How does a small helical protein hold on to a surface where greasy and aromatic side chains lie among acidic ones, many of them on loops? It has to cover the nonpolar patches while leaving charges and backbone groups with suitable partners. That is the problem posed by this site on a bacterial gamma-glutamylcyclotransferase AIG2-like domain-containing protein.

The target's sequence: MESLFVYGTLGPGRPNAYILEKIGGAWREGHVAGYLINEGWGAEMGYPGIILDNSGNCVQGFLFTSENLQRHWDVLDEFEGSQYERVPVIVTTDDGETVSSCIYMLKNNGFKPVK

The starting design, a 69-residue minibinder: MSKLEAKRELVRIIKERYKAGEKFSLEELLKIIEVAEQIGDEEFAKIMKRLARKREREINRKLDELLNQ

Modelled complex:
């Protein structure tokens, strides 16, 4: 049983929710410690990212839990592409449970100046 | 640099990467389409939309295969 925290278009009611709906699983609302960034040329492309830290900021989103995730990680990585990496994260659910999960985090290479 | 000028430069870079054979993810293609439309590059937006539809079919096919195991 594995989990994925989503804070973007994969979420319930969002444009790409069909992907996780096909995989099948359970949703819970929650948050992770961190904040959203929208910097550099990535901002013009609309590539918001998350920075995980313990400075007291939180990002709200959804925890997706499924026994099917293990065999679907490659497809999810393909959907997200090379701009994101999948890393471990601790999610706090709205009812206060702490869950070990994965999250897609924006890679830092989007800050390279344009010539 | 204005925001519009920055978007035009980004599309120029994306075109060079595309010509060099770079593969874009479905999420990336959806964002590229938005930027291409915002700068009025309808021809490039159409090309990226075609690729996005192909990517979406590939993703759905893989999802369906894995669910049938």
């Amino acid at each position: 049983m594995e989990s994925l925290f989503v804070y973007g278009t994969l979420g319930p009611g969002r444009p790409n929710a069909y992907i996780l709906e096909k995989i099948g699983g359970a949703w819970r609302e929650g948050h992770v410690a961190g904040y959203l960034i929208n910097e550099g040329w990535g901002a013009e492309m609309g590539y918001p990212g998350i920075i995980l830290d313990n400075s007291g900021n939180c990002v709200q989103g959804f925890l997706f839990t499924s026994e099917n995730l293990q065999r679907h990680w490659d497809v999810l990585d393909e959907f997200e592409g090379s701009q994101y990496e999948r890393v471990p994260v601790i999610v706090t659910t709205d009812d206060g449970e702490t869950v070990s999960s994965c999250i897609y985090m924006l890679k830092n290479n989007g800050f390279k100046p344009v010539k | 640099m204005s925001k519009l000028e920055a978007k035009r430069e980004l599309v120029r870079i994306i075109k060079e990467r595309y010509k060099a054979g770079e593969k874009f993810s479905l999420e990336e293609l959806l964002k590229i389409i938005e930027v291409a439309e915002q700068i009025g590059d309808e021809e490039f937006a159409k090309i990226m939309k075609r690729l996005a539809r192909k990517r979406e079919r590939e993703i759905n096919r893989k999802l369906d295969e894995l669910l049938n195991q």

Every structure and binding effect here is computed, not measured. Each trial mutates the best binder so far, called the template, and is compared with it.

Leucine 66 to threonine changes a residue in the binder's third helix that rests against the target's His72. Does it improve or worsen predicted binding? Neither; it looks neutral, and the template stays. Threonine keeps that contact and also reaches the target's Arg71, to no evident benefit.

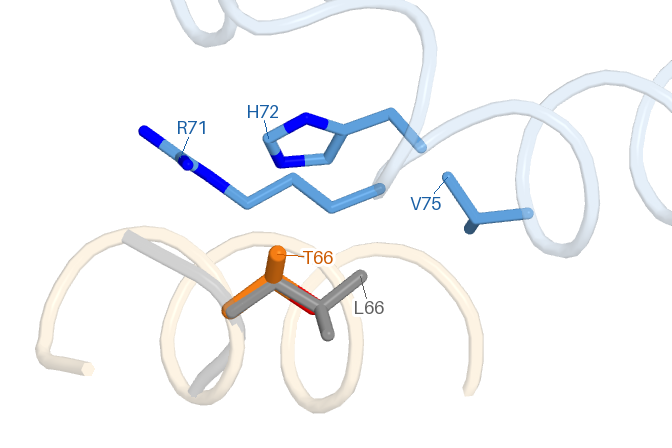
Leucine 66 to threonine, with the old side chain gray, the new one orange, and the target's Arg71, His72 and Val75 blue. In every panel, a dashed line is a polar contact in that particular model; the text counts only contacts that most of the models share.

Glutamate 27 to arginine and leucine 30 to glutamine come together in the second helix. The glutamate lies against the target's Phe79, hydrogen bonding backbone to backbone, close to the negative Glu80. The leucine only grazes the target's Asn16. Is the pair positive, negative or null for predicted affinity? Strongly positive, and it becomes the template.

Arginine keeps the Phe79 contacts and settles against Glu80, while glutamine hydrogen bonds to Asn16. Relieving charge repulsion and supplying a polar partner are both plausible reasons, but this trial cannot separate them.

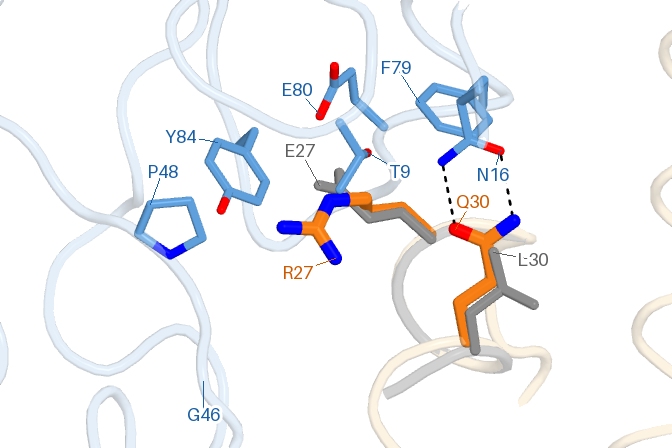
Glutamate 27 to arginine and leucine 30 to glutamine, near the target's Asn16, Phe79 and Glu80.

The binder's Arg17 touches the target's Val114, and its loop residue Ser25 hydrogen bonds to the target's backbone at Phe79 and Glu80. Would arginine 17 to valine with serine 25 to phenylalanine compromise the binder's hold? Yes, severely, the prediction says, and both are dropped. The variant cannot be placed reliably on the target. Phenylalanine lacks serine's hydroxyl and may crowd the backbone there, though either mutation could be responsible.

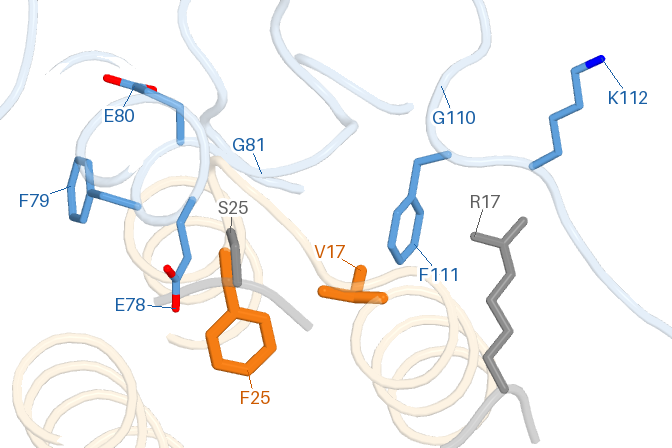
Arginine 17 to valine and serine 25 to phenylalanine, overlaid on the template's pose near the target's Phe79, Glu80 and Phe111.

Arginine 27 to tryptophan replaces the side chain lying against the target's Phe79 and Glu80. Is complex formation favoured or disfavoured? Heavily disfavoured in the model, so arginine stays. Tryptophan keeps the backbone bond, hydrogen bonds to the target's Thr9 and touches its Tyr47, Pro48, Phe79 and Tyr84. Yet binder positions 28, 31 and 59 lose contacts, suggesting that the rigid ring disturbs the wider fit. Losing the positive charge beside Glu80 may also cost something.

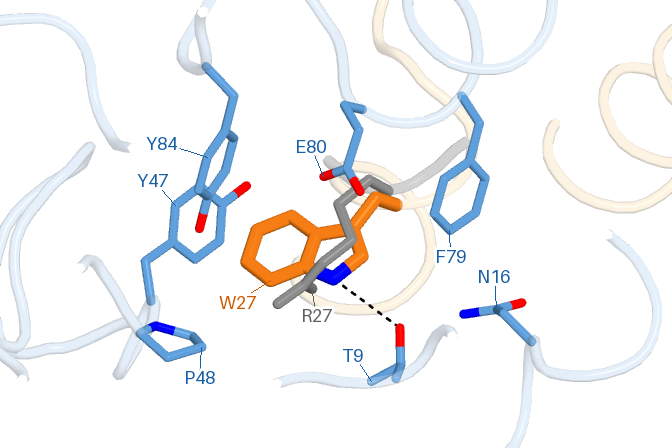
Arginine 27 to tryptophan, among the target's Thr9, Tyr47, Phe79 and Tyr84.

The binder's Asn60, in the third helix, touches the target's Tyr18 and hydrogen bonds to its Lys22. Does asparagine 60 to glutamate favour binding or disfavour it? It is predicted to disfavour it, and the template is unchanged. Glutamate keeps the Tyr18 contact but loses the hydrogen bond, and no salt bridge replaces it. One possible cost is a charge brought into the interface without a partner.

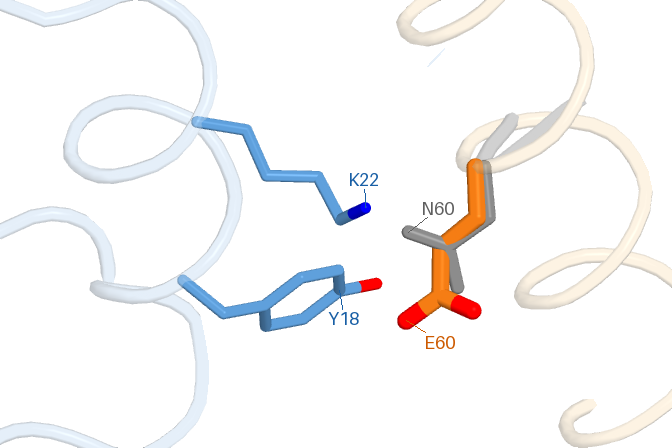
Asparagine 60 to glutamate, beside the target's Tyr18 and Lys22.

Lysine 31 to histidine alters a second-helix residue that hydrogen bonds to the backbone of the target's Gly46 and leans on Gly46 and Tyr47. Does it do anything to binding at all? Yes, it greatly strengthens predicted binding, giving a new template.

Histidine preserves the hydrogen bond and fits against the target's Tyr47 and Pro48. Nearby, the binder's Arg27 gains a hydrogen bond to the target's Tyr7, its Glu28 gains one to the target's Ser82 backbone, and its Ile32 meets Tyr47. A compact polar ring probably seats this helix better than a long, flexible chain.

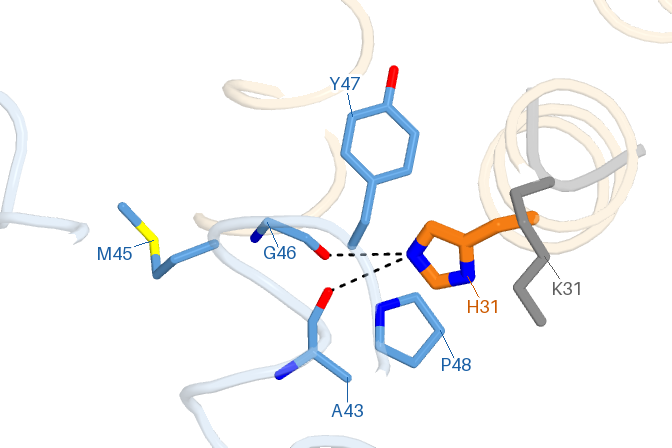
Lysine 31 to histidine, with the target's Gly46, Tyr47 and Pro48.

In the first helix, the binder's Leu10 just brushes the target loop from Ala43 to Gly46. Does leucine 10 to phenylalanine improve or worsen modelled binding? It improves it, and joins the template. The ring contacts the target's Met45, Gly46, Tyr47 and Phe111, and the binder's Ile13 and Arg17 now reach Phe111 too. The larger side chain seems to fill space that leucine leaves open.

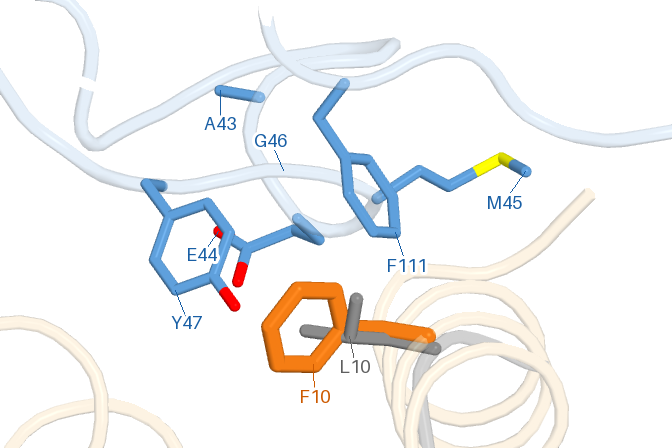
Leucine 10 to phenylalanine, with the target's Met45, Gly46, Tyr47 and Phe111.

The binder's Glu28 touches the target's Tyr47 and Gln83 and hydrogen bonds to the backbone of Ser82 and Gln83. The binder's Lys62 forms a salt bridge with the target's Glu78. How does glutamate 28 to alanine with lysine 62 to methionine rate for predicted affinity? Null, most likely, so neither is kept. Alanine retains only Tyr47, and methionine lies against the target's Val75 and Glu78. The lost polar contacts may be dispensable, or offset by a new salt bridge from the binder's Lys23 to Glu78.

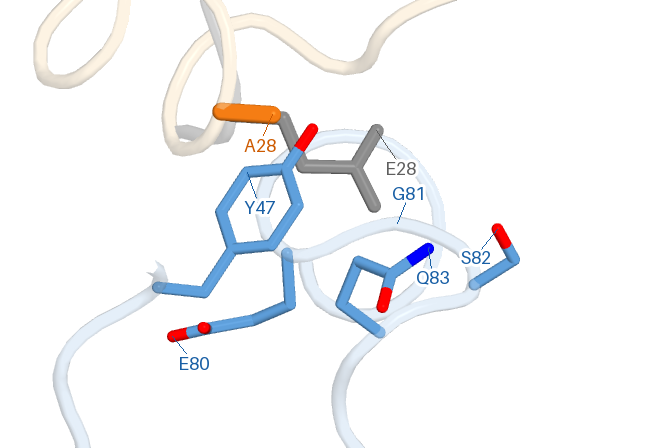
Glutamate 28 to alanine, near the target's Tyr47, Ser82 and Gln83.

Leucine 63 to serine replaces a third-helix side chain nestled against the target's Ile19, Lys22 and Val75. Would it loosen the binder's hold? Unlikely; the computed hold is about the same, and leucine stays. Serine hydrogen bonds to the target's His72, which the binder's Leu67 now touches as well, perhaps making up for the lost nonpolar contact.

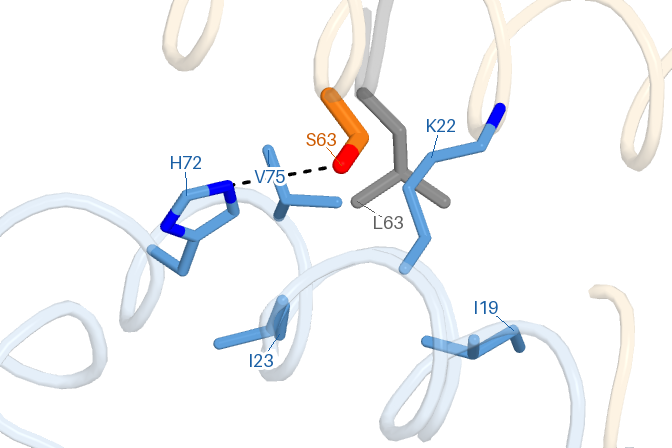
Leucine 63 to serine, among the target's Ile19, Lys22, His72 and Val75.

Lysine 3 to methionine and leucine 66 to threonine change residues touching the target's Glu44 and His72, respectively. Is complex formation favoured or disfavoured? Neither, by prediction, and the template stands. Methionine shifts to the target's Glu39, and threonine again adds Arg71. Both lie near the binder's ends, where contacts may count for little.

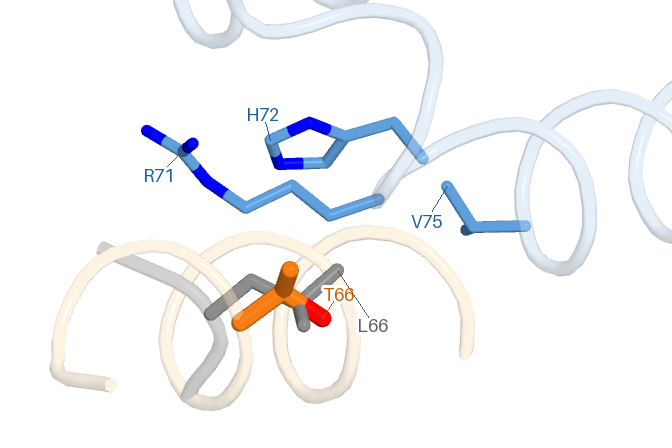
Leucine 66 to threonine, beside the target's Arg71, His72 and Val75.

The binder's Lys3 rests on the target's Glu44, while its Asn60 hydrogen bonds to the target's Lys22. Does lysine 3 to glutamate with asparagine 60 to leucine favour or disfavour predicted binding? Neither, it seems, and the pair is set aside. Glutamate sits near the target's like-charged Glu39, and leucine lies against its Tyr18 and Lys22. Since leucine also gives up the hydrogen bond, glutamate's earlier penalty at position 60 more likely reflects its charge.

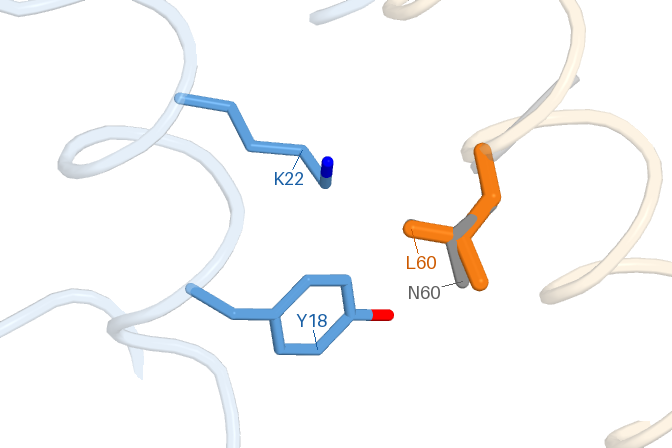
Asparagine 60 to leucine, with the target's Tyr18 and Lys22.

The binder's Ile13 touches the target's Phe111 and Pro113, and its Ile59 sits among the target's Ile19, Val75, Glu78 and Phe79. Does isoleucine 13 to tyrosine with isoleucine 59 to leucine do anything to binding? Not really; the prediction is neutral and the template remains. Tyrosine keeps Phe111 and leucine keeps all but Glu78, so enough nonpolar contact apparently survives.

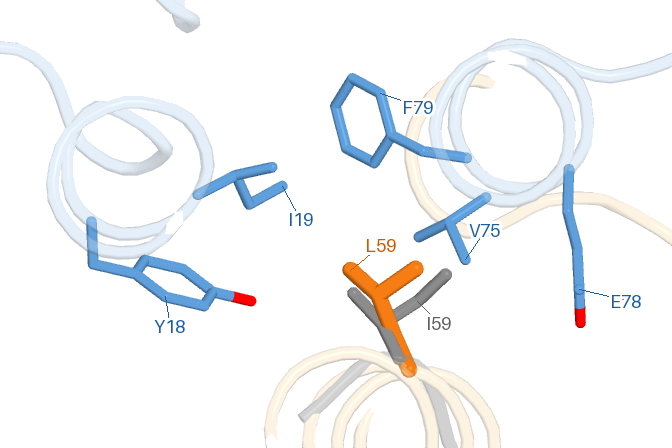
Isoleucine 59 to leucine, among the target's Ile19, Val75, Glu78 and Phe79.

Glutamate 28 to phenylalanine changes the residue that touches the target's Tyr47 and Gln83 and bonds to its backbone at Ser82 and Gln83. Does this improve or worsen predicted binding? It worsens it sharply, and glutamate stays. Phenylalanine touches only Tyr47, which the binder's Phe10 no longer reaches. Alanine gives up the same hydrogen bonds without an evident penalty, so the ring's bulk is the likelier cause.

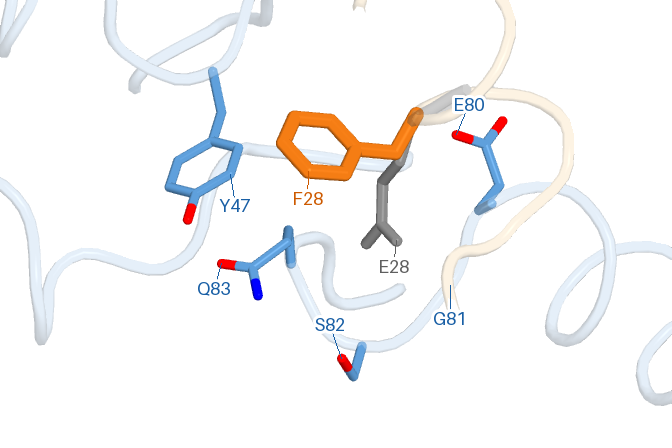
Glutamate 28 to phenylalanine, near the target's Tyr47, Ser82 and Gln83.

Isoleucine 13 to arginine replaces a neighbour of the target's Phe111 and Pro113, while glutamate 28 to alanine replaces the partner of its Tyr47, Ser82 and Gln83. Is this combination positive, negative or null for computed affinity? Null, most likely, and it is not carried forward. Arginine hydrogen bonds to the backbone of the target's Ala43, and alanine keeps Tyr47, again suggesting that position 28 tolerates a small residue.

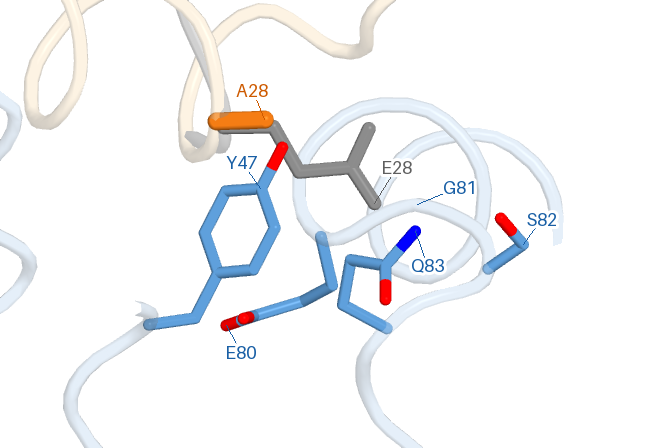
Glutamate 28 to alanine, with the target's Tyr47 and Glu80 through Gln83.

The binder's Glu56 both touches and hydrogen bonds to the target's Tyr18. Would glutamate 56 to histidine compromise the hold? Unlikely; the modelled hold hardly changes, so the template is retained. Histidine makes the same kinds of contact with Tyr18, which probably explains the even exchange.

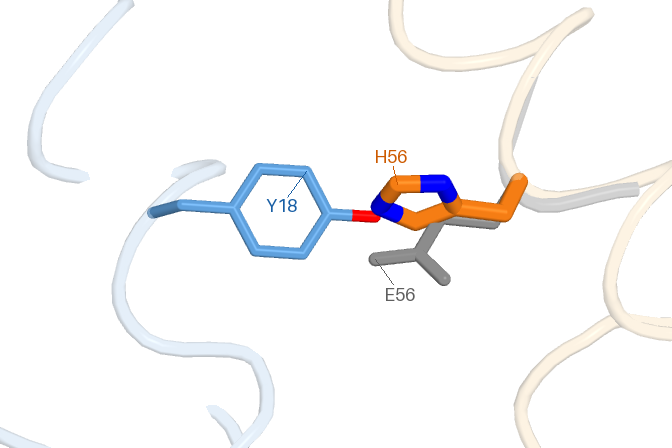
Glutamate 56 to histidine, beside the target's Tyr18.

Leucine 66 to asparagine puts an amide where the binder meets the target's His72. Is complex formation favoured or disfavoured? Neither; it is expected to be about the same, and leucine stays. Asparagine keeps His72 and hydrogen bonds to the target's Asp74 and Arg71 backbone. These bonds may merely replace ones made with water.

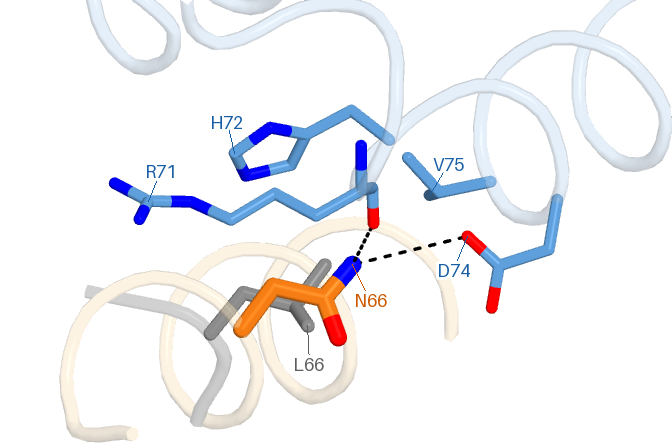
Leucine 66 to asparagine, near the target's Arg71, His72 and Asp74.

The best design overall carries glutamate 27 to arginine, leucine 30 to glutamine, lysine 31 to histidine and leucine 10 to phenylalanine. It is predicted to bind far better than the start, with a confidently modelled interface.

Its sequence: MSKLEAKREFVRIIKERYKAGEKFSLRELQHIIEVAEQIGDEEFAKIMKRLARKREREINRKLDELLNQ

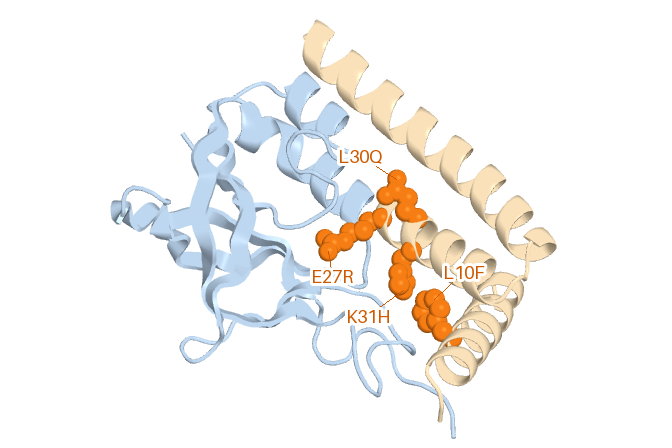
The whole final complex, with the target pale blue, the binder pale orange and the side chains that differ from the start as orange spheres.

What does this target want from a binder? The predictions favour an interface centred on the second helix. Arginine at 27, which in the final design forms a salt bridge with the target's Glu80, is favoured together with glutamine at 30 facing the target's Asn16. Position 31 suits a compact, hydrogen-bonding histidine against the target's Gly46 to Pro48. On the first helix, an aromatic ring at 10 spans the target's Met45, Tyr47 and Phe111.

The third helix is more forgiving, accepting either isoleucine or leucine at 59 and the polar replacements tried at 56, 63 and 66. The predictions argue against bulky aromatics at 27 or 28, against glutamate at 60, and against replacing the binder's Ser25 and Arg17 together with phenylalanine and valine.